# Nanobody replacements against a DUF1311 protein

The target is the DUF1311 domain-containing protein from Pseudomonas fluorescens.

Target sequence: MHGRLYLSALLLAGPALASEPSRYSYDEAPTDGYMYAVRYQQAKLACESLPDDLEADYAKAMRLTKEASPKFERTYAKGLTANIRWRKPATSEDQQQECEQSQHALRVTVNLARQWFPGGW

Starting nanobody, numbered sequentially rather than by an antibody scheme: QVQLVESGGGLVRPGGSLRLSCAASGSINDIYVMGWYRQAPGKQRELVARIFPDNFTDYADSVKGRFTISRDNAKNAVYLQMNSLKPEDTAVYYCNASSVFPPALDYWGQGTQVTVSS

Structure prediction before any mutation:
């Protein structure tokens, strides 16, 4: 039961982010499953391959977020079947730019998970 | 680039209804998650409802069954139908558009006041 004391100390140690007003509530997690699914699909469309460490970090961020969010699987499943206007590059220069932007979006997503789940990294 | 303007707020008695509108400049139907958030004085801004690009919707538990989010692509508008209003629903309501694709951008409206009072 004294593991809960550690959790209490963690909440006290990092309350600035938890107590800081945000533009919207993060009751469950900072990024929902829909966004996880769509951002990854766009990156796979734009990039011939993704760096192995980014793939691993993104998968880890997703596992941590899924464990913390009861609604994750429902929105993730919806993202997997999203019927949206995907960015399909027309030239090799556009493809390189879209791939870079897509990788950056994955890294932003990973960084948010690192901030929300610091003990999991 | 997207600009959002909310309207339809006002004073209403408990049990009443209001319909909020969010007029958007630019396309909002293909690449944005649209949402309604609310903030009461001294409280954290909280999610009320979201509508995803393919019209999938998500609601805060406190409003589920009473509020309905919808979108009209022809009018570039997003709506929040609020029924069975309670004093606890009193807040400034904000329209939000979040980019599905990078750069990850959020756009916020100026807000519209909803007051539920006897």
């Amino acid at each position: 039961m004294h593991g809960r004391l550690y959790l209490s100390a963690l909440l006290l140690a990092g309350p600035a982010l938890a107590s800081e007003p945000s533009r919207y509530s993060y009751d469950e997690a900072p990024t929902d499953g829909y966004m996880y699914a769509v951002r990854y699909q766009q990156a796979k469309l734009a990039c011939e391959s993704l760096p192995d460490d980014l793939e691993a970090d993104y998968a880890k961020a997703m596992r941590l977020t899924k464990e913390a969010s009861p609604k994750f699987e429902r929105t993730y499943a919806k993202g997997l079947t999203a019927n949206i206007r995907w960015r399909k590059p027309a030239t090799s220069e556009d493809q390189q730019q879209e791939c870079e932007q897509s990788q950056h979006a994955l890294r932003v997503t990973v960084n948010l998970a690192r901030q929300w789940f610091p003990g999991g990294w | 680039q997207v600009q959002l303007v909310e309207s339809g707020g006002g004073l209403v008695r408990p049990g009443g209804s209001l319909r909020l509108s969010c007029a958007a400049s630019g396309s909002i139907n293909d690449i944005y998650v649209m949402g309604w958030y609310r903030q009461a004085p001294g409280k954290q801004r909280e999610l009320v409802a979201r509508i995803f690009p393919d019209n999938f919707t998500d609601y805060a538990d406190s409003v589920k069954g009473r509020f309905t989010i919808s979108r009209d692509n022809a009018k570039n508008a997003v709506y929040l139908q609020m029924n069975s209003l309670k004093p606890e629903d009193t807040a400034v309501y904000y329209c939000n558009a979040s980019s599905v694709f990078p750069p990850a951008l959020d756009y916020w409206g100026q807000g519209t006041q909803v007051t539920v009072s006897s």

All structures and binding outcomes here are computed predictions, not measurements.

## Variant 1

Should I prioritize Phe56Tyr with Asp58Pro when choosing which binders to make?

Prediction: No, expected binding falls sharply. In the starting binder's CDR2, Phe56 rests against target Arg74, Thr75 and Lys78, while Asp58 forms salt bridges with target Lys71 and Arg74. The variant cannot be placed reliably. Proline removes a charge and may distort the backbone, though either replacement could be responsible.

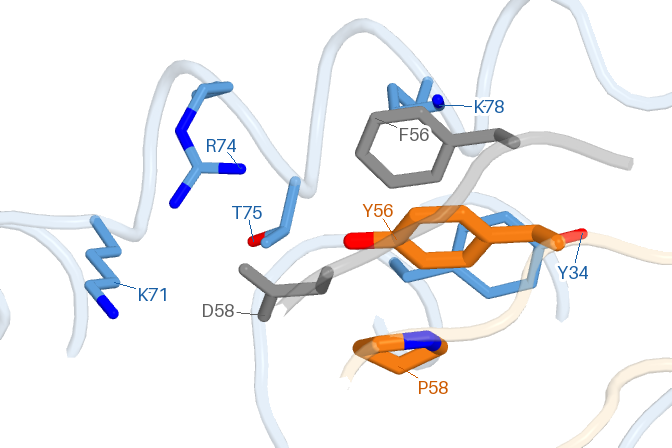
Phe56Tyr and Asp58Pro near target Lys71, Arg74 and Lys78, with old side chains gray, new ones orange and target residues blue. Only one of the repeated predictions is pictured each time, with dashes for its possible hydrogen bonds; the text goes by what most predictions agree on, which may be fewer bonds.

## Variant 2

Suppose Phe56Leu and Phe101Ala are introduced. What happens to binding?

Prediction: It probably weakens greatly, and no dependable pose emerges. Phe101 in CDR3 normally contacts target Val38, Gln42 and the loop from Ile84 to Arg87. Alanine presumably cannot fill that space, although the ring at binder position 56 disappears too.

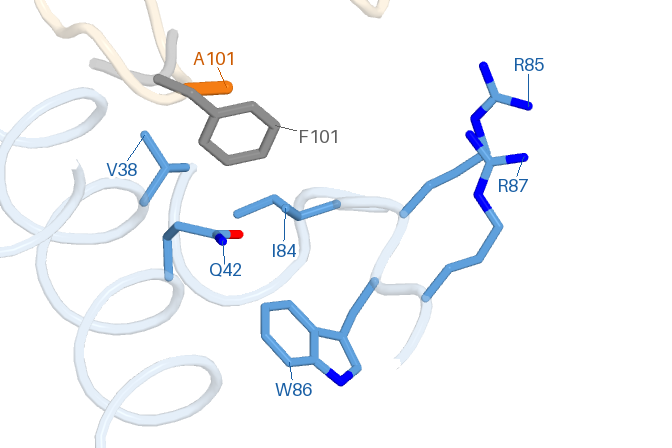
Phe101Ala beside target Val38, Gln42 and Ile84 through Arg87.

## Variant 3

Quick check on Asp54Ser with Ser99Asp: gain, loss, or wash?

Prediction: A large loss. Originally, binder Asp54 hydrogen-bonds to the backbone of target Asn83, and binder Ser99 grazes target Met35 and Arg39. The shorter serine might miss that bond, but the variant's placement is too uncertain to tell.

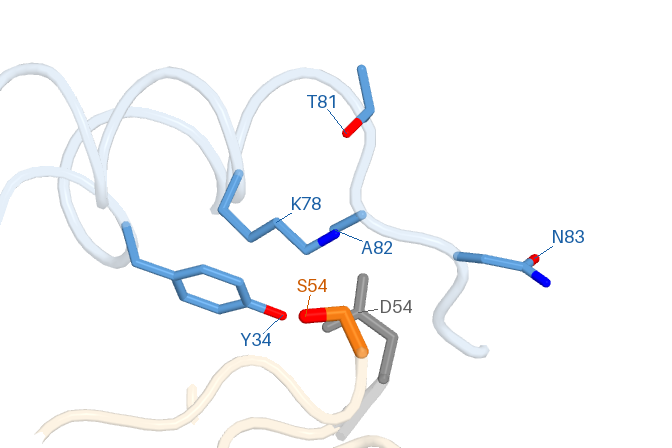
Asp54Ser overlaid on the earlier pose, near target Lys78 and Asn83.

## Variant 4

Does Asp30Met deserve priority?

Prediction: Not particularly; modelled binding is about the same. In CDR1, Asp30's salt bridge to target Arg85 gives way to methionine's faint contact with target Ile84. New contacts may compensate: binder Ser99's backbone bonds to target Arg39, and binder Ala104 meets target Ala105. The starting design remains the current lead.

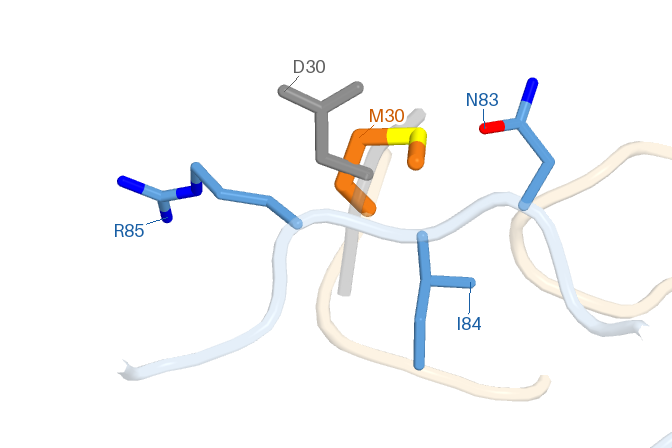
Asp30Met beside target Asn83, Ile84 and Arg85.

## Variant 5

What happens if the binder receives Arg50Tyr, Asp58Asn and Ser99Thr?

Prediction: Binding likely drops steeply, leaving no trustworthy pose. Neutral side chains cannot keep the salt bridges from binder Arg50 to target Asp32 or from binder Asp58 to target Lys71 and Arg74. That plausibly matters more than altering the lightly engaged Ser99.

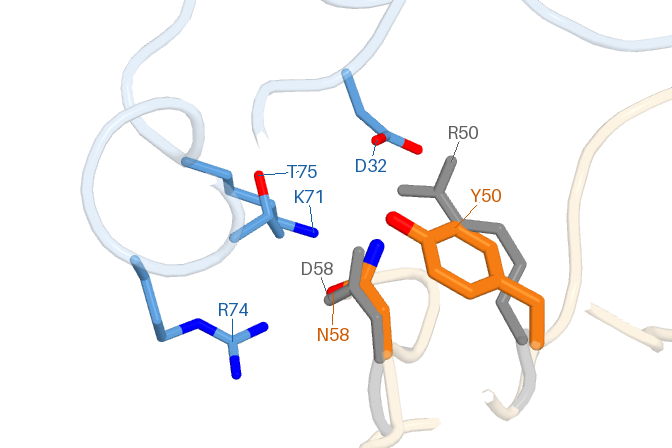
Asp58Asn and Arg50Tyr overlaid on the earlier pose, near target Asp32, Lys71 and Arg74.

## Variant 6

Val33Ile with Arg50Met: gain, loss, or wash?

Prediction: A heavy loss, with the binder's position unresolved. Isoleucine enlarges a side chain that lies against target Met35, while methionine removes the charge paired with target Asp32. Losing that pairing is again a suspect.

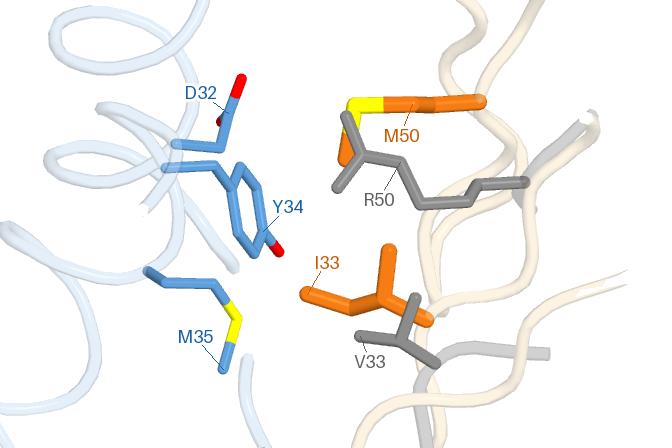
Val33Ile and Arg50Met near target Asp32, Tyr34 and Met35.

## Variant 7

Should I put Asn29Asp with Ser99His high on my list?

Prediction: Yes, computed binding rises, and this becomes the current lead. Binder Asn29 has no steady partner, whereas Asp29 forms a salt bridge with target Arg85. Binder His99, like serine, skims target Met35 and Arg39, and also brushes Arg87. The new charge pair may help, but the pose moves too.

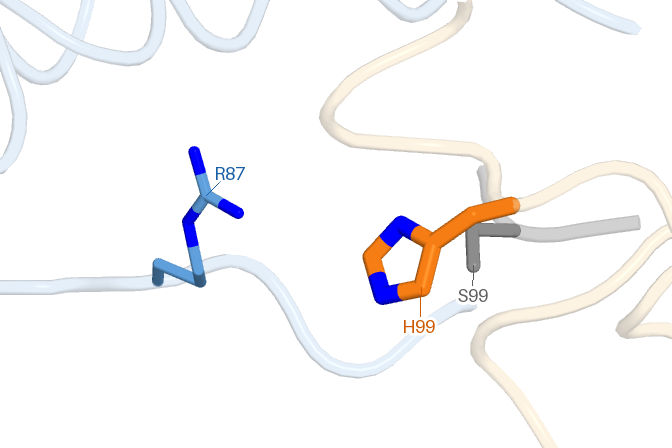
Ser99His beside target Arg87.

## Variant 8

Suppose Arg50Tyr, Phe56Leu and Ser98Asn enter the current lead. How does binding respond?

Prediction: It probably becomes far weaker. In the lead, Arg50 pairs with target Asp32, Phe56 leans on target Lys78, and Ser98 grazes target Met35. The new contacts cannot be assigned, but lost charge and aromatic surface are plausible causes.

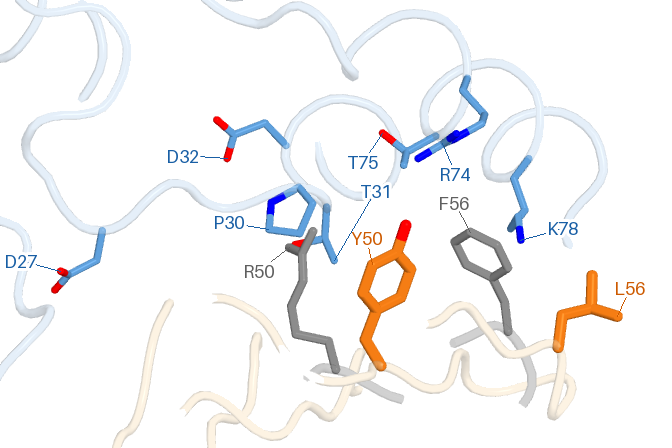
Arg50Tyr and Phe56Leu near target Asp32, Arg74 and Lys78.

## Variant 9

Are Pro53Tyr, Phe56Trp and Val100Tyr together a gain, loss, or wash?

Prediction: A large loss, without a credible pose. The lead's Pro53 sits against target Tyr34 and Ile84, its Phe56 against Lys78, and its Val100 against Met35 and Val38. Every replacement adds bulk, so crowding is a reasonable guess.

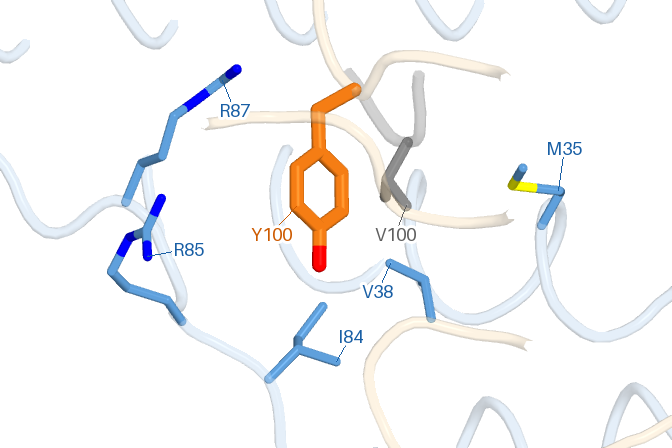
Val100Tyr overlaid on the earlier pose, near target Met35, Val38 and Ile84.

## Variant 10

Is a binder with Phe52Tyr, Asp54Glu and Val100Ile worth prioritizing?

Prediction: Yes, expected binding improves, and all three carry forward. Binder Tyr52 keeps the ring's contacts with target Asp32 and Tyr34, reaches Thr75, and hydrogen-bonds to Asp32, a natural partner for a hydroxyl. Binder Glu54 loses the bond to target Asn83. Binder Ile100 keeps target Val38 but trades Met35 packing and a backbone bond to Arg39 for packing against Arg39 and Gln42. The pose also shifts, bringing binder Tyr32 onto the target, so no single replacement earns the credit.

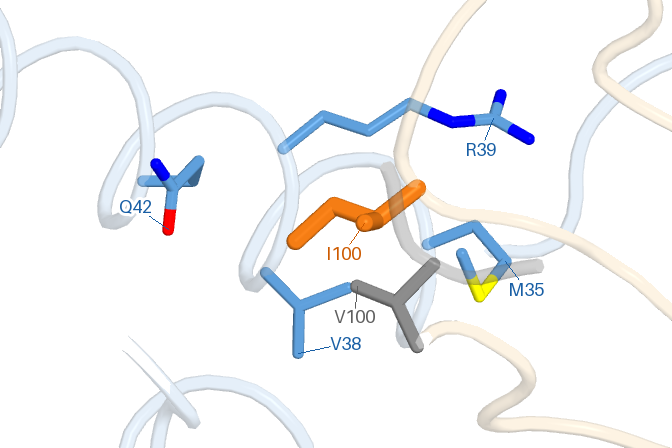
Val100Ile among target Met35, Val38, Arg39 and Gln42.

## Variant 11

What do Val33Ile and Tyr52Phe do to binding?

Prediction: They likely weaken it, so the current lead stays. Binder Ile33 touches target Tyr34 and Met35 just as valine does, but binder Phe52 loses the hydrogen bond to target Asp32 and the Thr75 contact. The missing hydroxyl is the likelier cause, although the binder also moves and loses its Tyr32 packing.

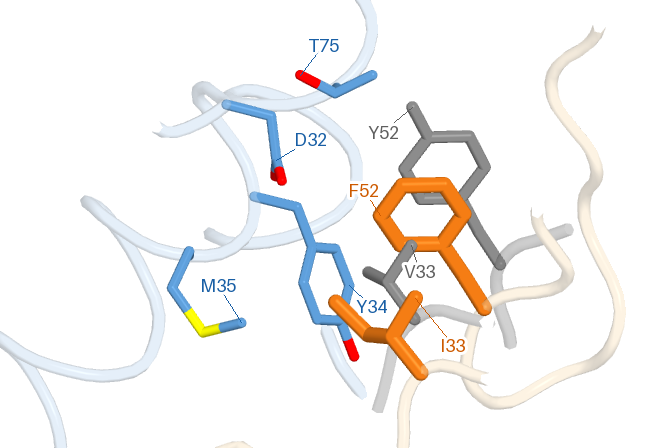
Tyr52Phe and Val33Ile near target Asp32, Tyr34, Met35 and Thr75.

## Variant 12

Quick check on Val33Ile with Pro53Leu: gain, loss, or wash?

Prediction: A gain, giving a new current lead. Binder Ile33 adds contact with target Asp32, and position 53 switches from target Tyr34 to Arg85. Binder Glu54 now bonds to target Asn83's backbone, while binder Tyr59 loses its bond to target Lys71. Isoleucine thus appears tolerable, strengthening the case against Tyr52Phe.

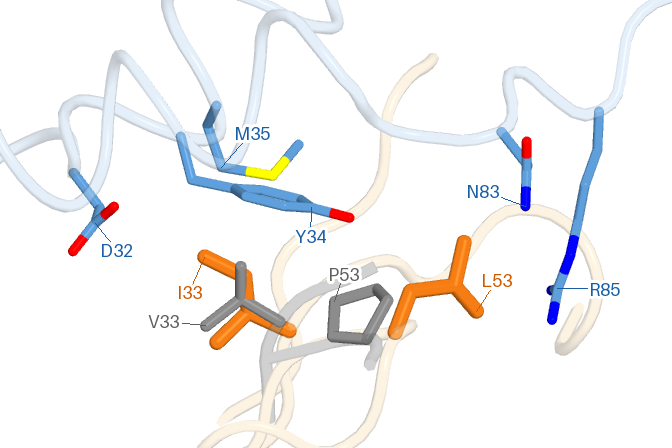
Val33Ile and Pro53Leu near target Asp32, Tyr34 and Arg85.

## Variant 13

Should I prioritize Pro102Tyr?

Prediction: Yes, modelled binding rises, and the replacement is kept. In CDR3, proline lies against target Gln101, His104 and Ala105. Tyrosine instead rests on target Arg87 and hydrogen-bonds to Arg87, Glu98 and Gln101 as the pose adjusts. Its reach and polar tip seem to suit this patch, and here the gain belongs to one replacement.

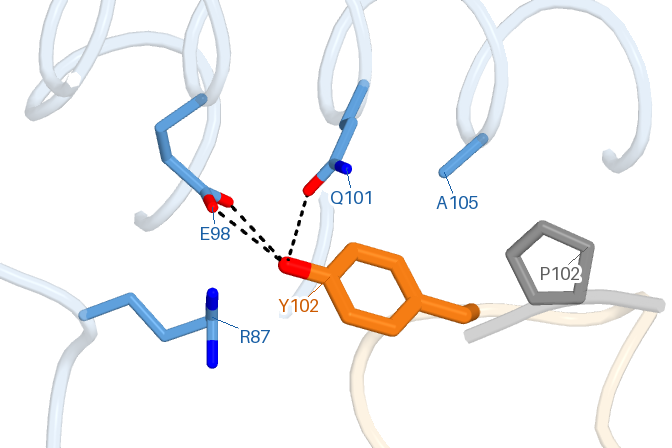
Pro102Tyr near target Arg87, Glu98 and Gln101, with the old binder overlaid on the new pose.

## Variant 14

Suppose Asp29Ser and Ile31Leu are introduced. What follows?

Prediction: Probably little change, and neither is kept. By now, binder Asp29 and Ile31 only brush target Arg85. Serine loses that touch and leucine retains it, so little seems at stake.

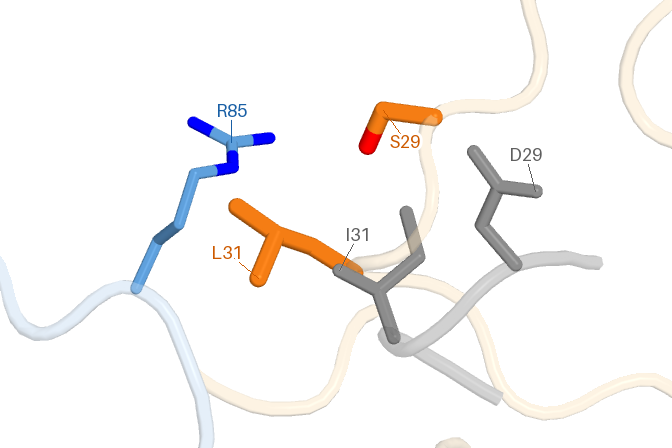
Ile31Leu and Asp29Ser beside target Arg85.

## Variant 15

Asp30Ile, Glu54Gly and Tyr102Arg: gain, loss, or wash?

Prediction: A severe loss. Ile30 gives up a salt bridge to target Arg85, and Gly54 the bond to target Asn83. Arg102 abandons tyrosine's hydrogen bonds and merely grazes target Arg39, perhaps repelled by target Arg87. Several polar anchors vanish together, so blame cannot be divided.

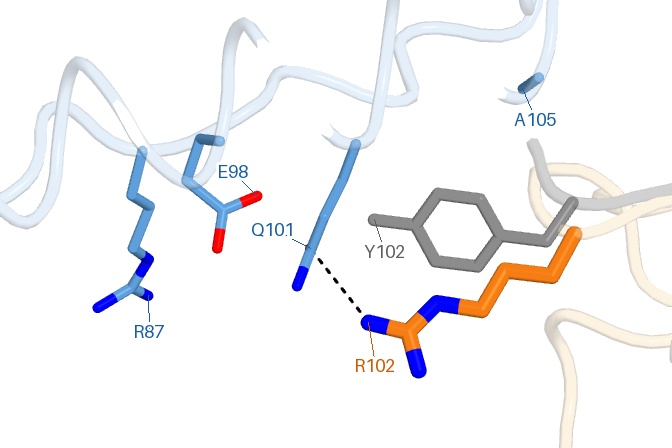
Tyr102Arg with target Arg87, Glu98 and Gln101.

## Variant 16

Should Ile31Glu, Leu53Pro and Ser98Leu get priority as a set?

Prediction: Yes, computed binding strengthens, making this the current lead. Glu31 turns a faint contact with target Arg85 into a salt bridge. The restored Pro53 keeps target Ile84 and adds Tyr34, while Leu98 settles against target Met35, which serine hardly reaches. Both charge pairing and hydrophobic contact may contribute.

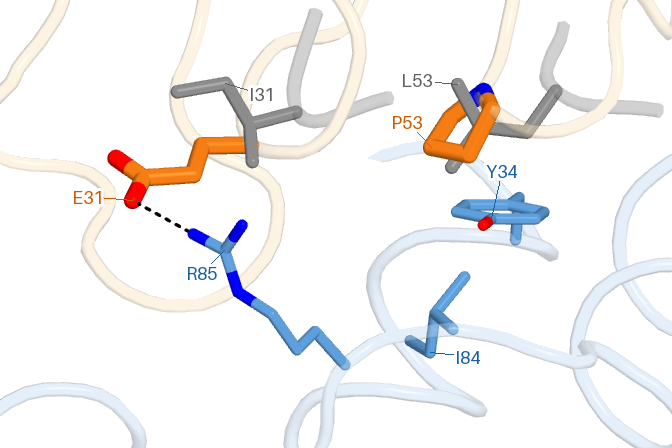
Leu53Pro and Ile31Glu near target Tyr34, Ile84 and Arg85.

## Variant 17

What happens to binding with Glu54Leu and Tyr102Asn?

Prediction: It probably weakens greatly. The lead's Glu54 pairs with target Lys78 and bonds to Asn83's backbone, while its Tyr102 bonds to target Arg87 and Glu98. Neither new residue holds a steady contact, presumably because leucine lacks polar groups and asparagine lacks reach.

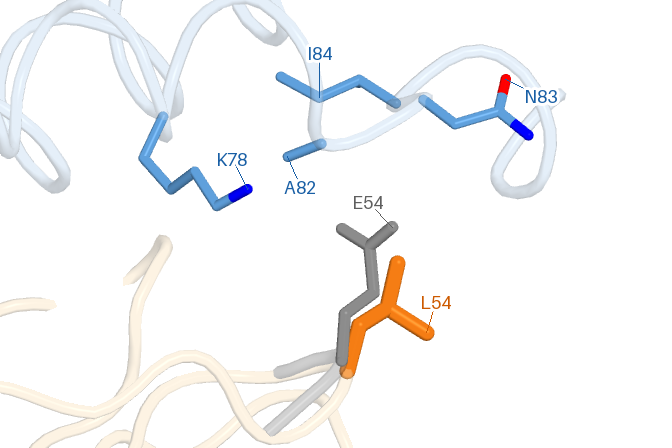
Glu54Leu near target Lys78, Ala82, Asn83 and Ile84.

## What does this target want from a binder?

Variant 16 is the best design overall, predicted to bind far better than the start and with a confidently modelled interface. It carries Asn29Asp, Ile31Glu, Val33Ile, Phe52Tyr, Asp54Glu, Ser98Leu, Ser99His, Val100Ile and Pro102Tyr.

Final sequence: QVQLVESGGGLVRPGGSLRLSCAASGSIDDEYIMGWYRQAPGKQRELVARIYPENFTDYADSVKGRFTISRDNAKNAVYLQMNSLKPEDTAVYYCNALHIFYPALDYWGQGTQVTVSS

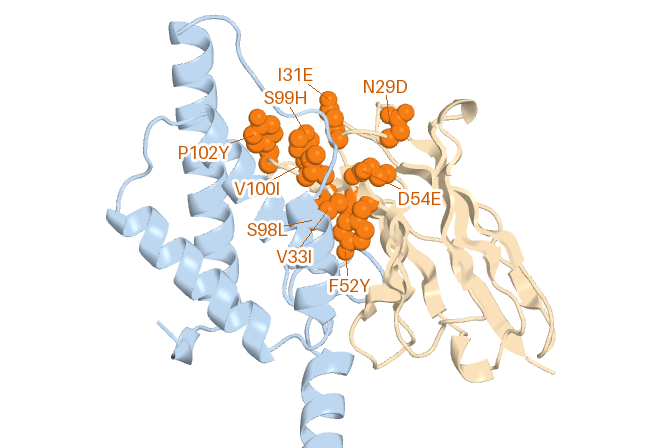
The final complex, with the target pale blue, the binder pale orange and side chains that differ from the start as orange spheres.

The predictions favor hydrophobic side chains over target Tyr34, Met35, Val38 and Ile84, supplied by binder Ile33, Pro53, Leu98, Ile100 and Phe101. Binder Phe56 adds a ring against the target helix bearing Arg74 and Lys78.

Around these, they favor complementary charges: binder Arg50 facing target Asp32, and acids at binder positions 31, 54 and 58 facing target Arg85, Lys78 and Arg74, respectively. Tyrosines at binder positions 52 and 102 combine packing with hydrogen bonds, though only the gain at 102 is isolated.

The predictions disfavor neutralizing binder positions 50, 54 or 58, removing the rings at 56, 101 or 102, and enlarging 53, 56 and 100 together. These warnings come from combined replacements, so each position's share remains an inference.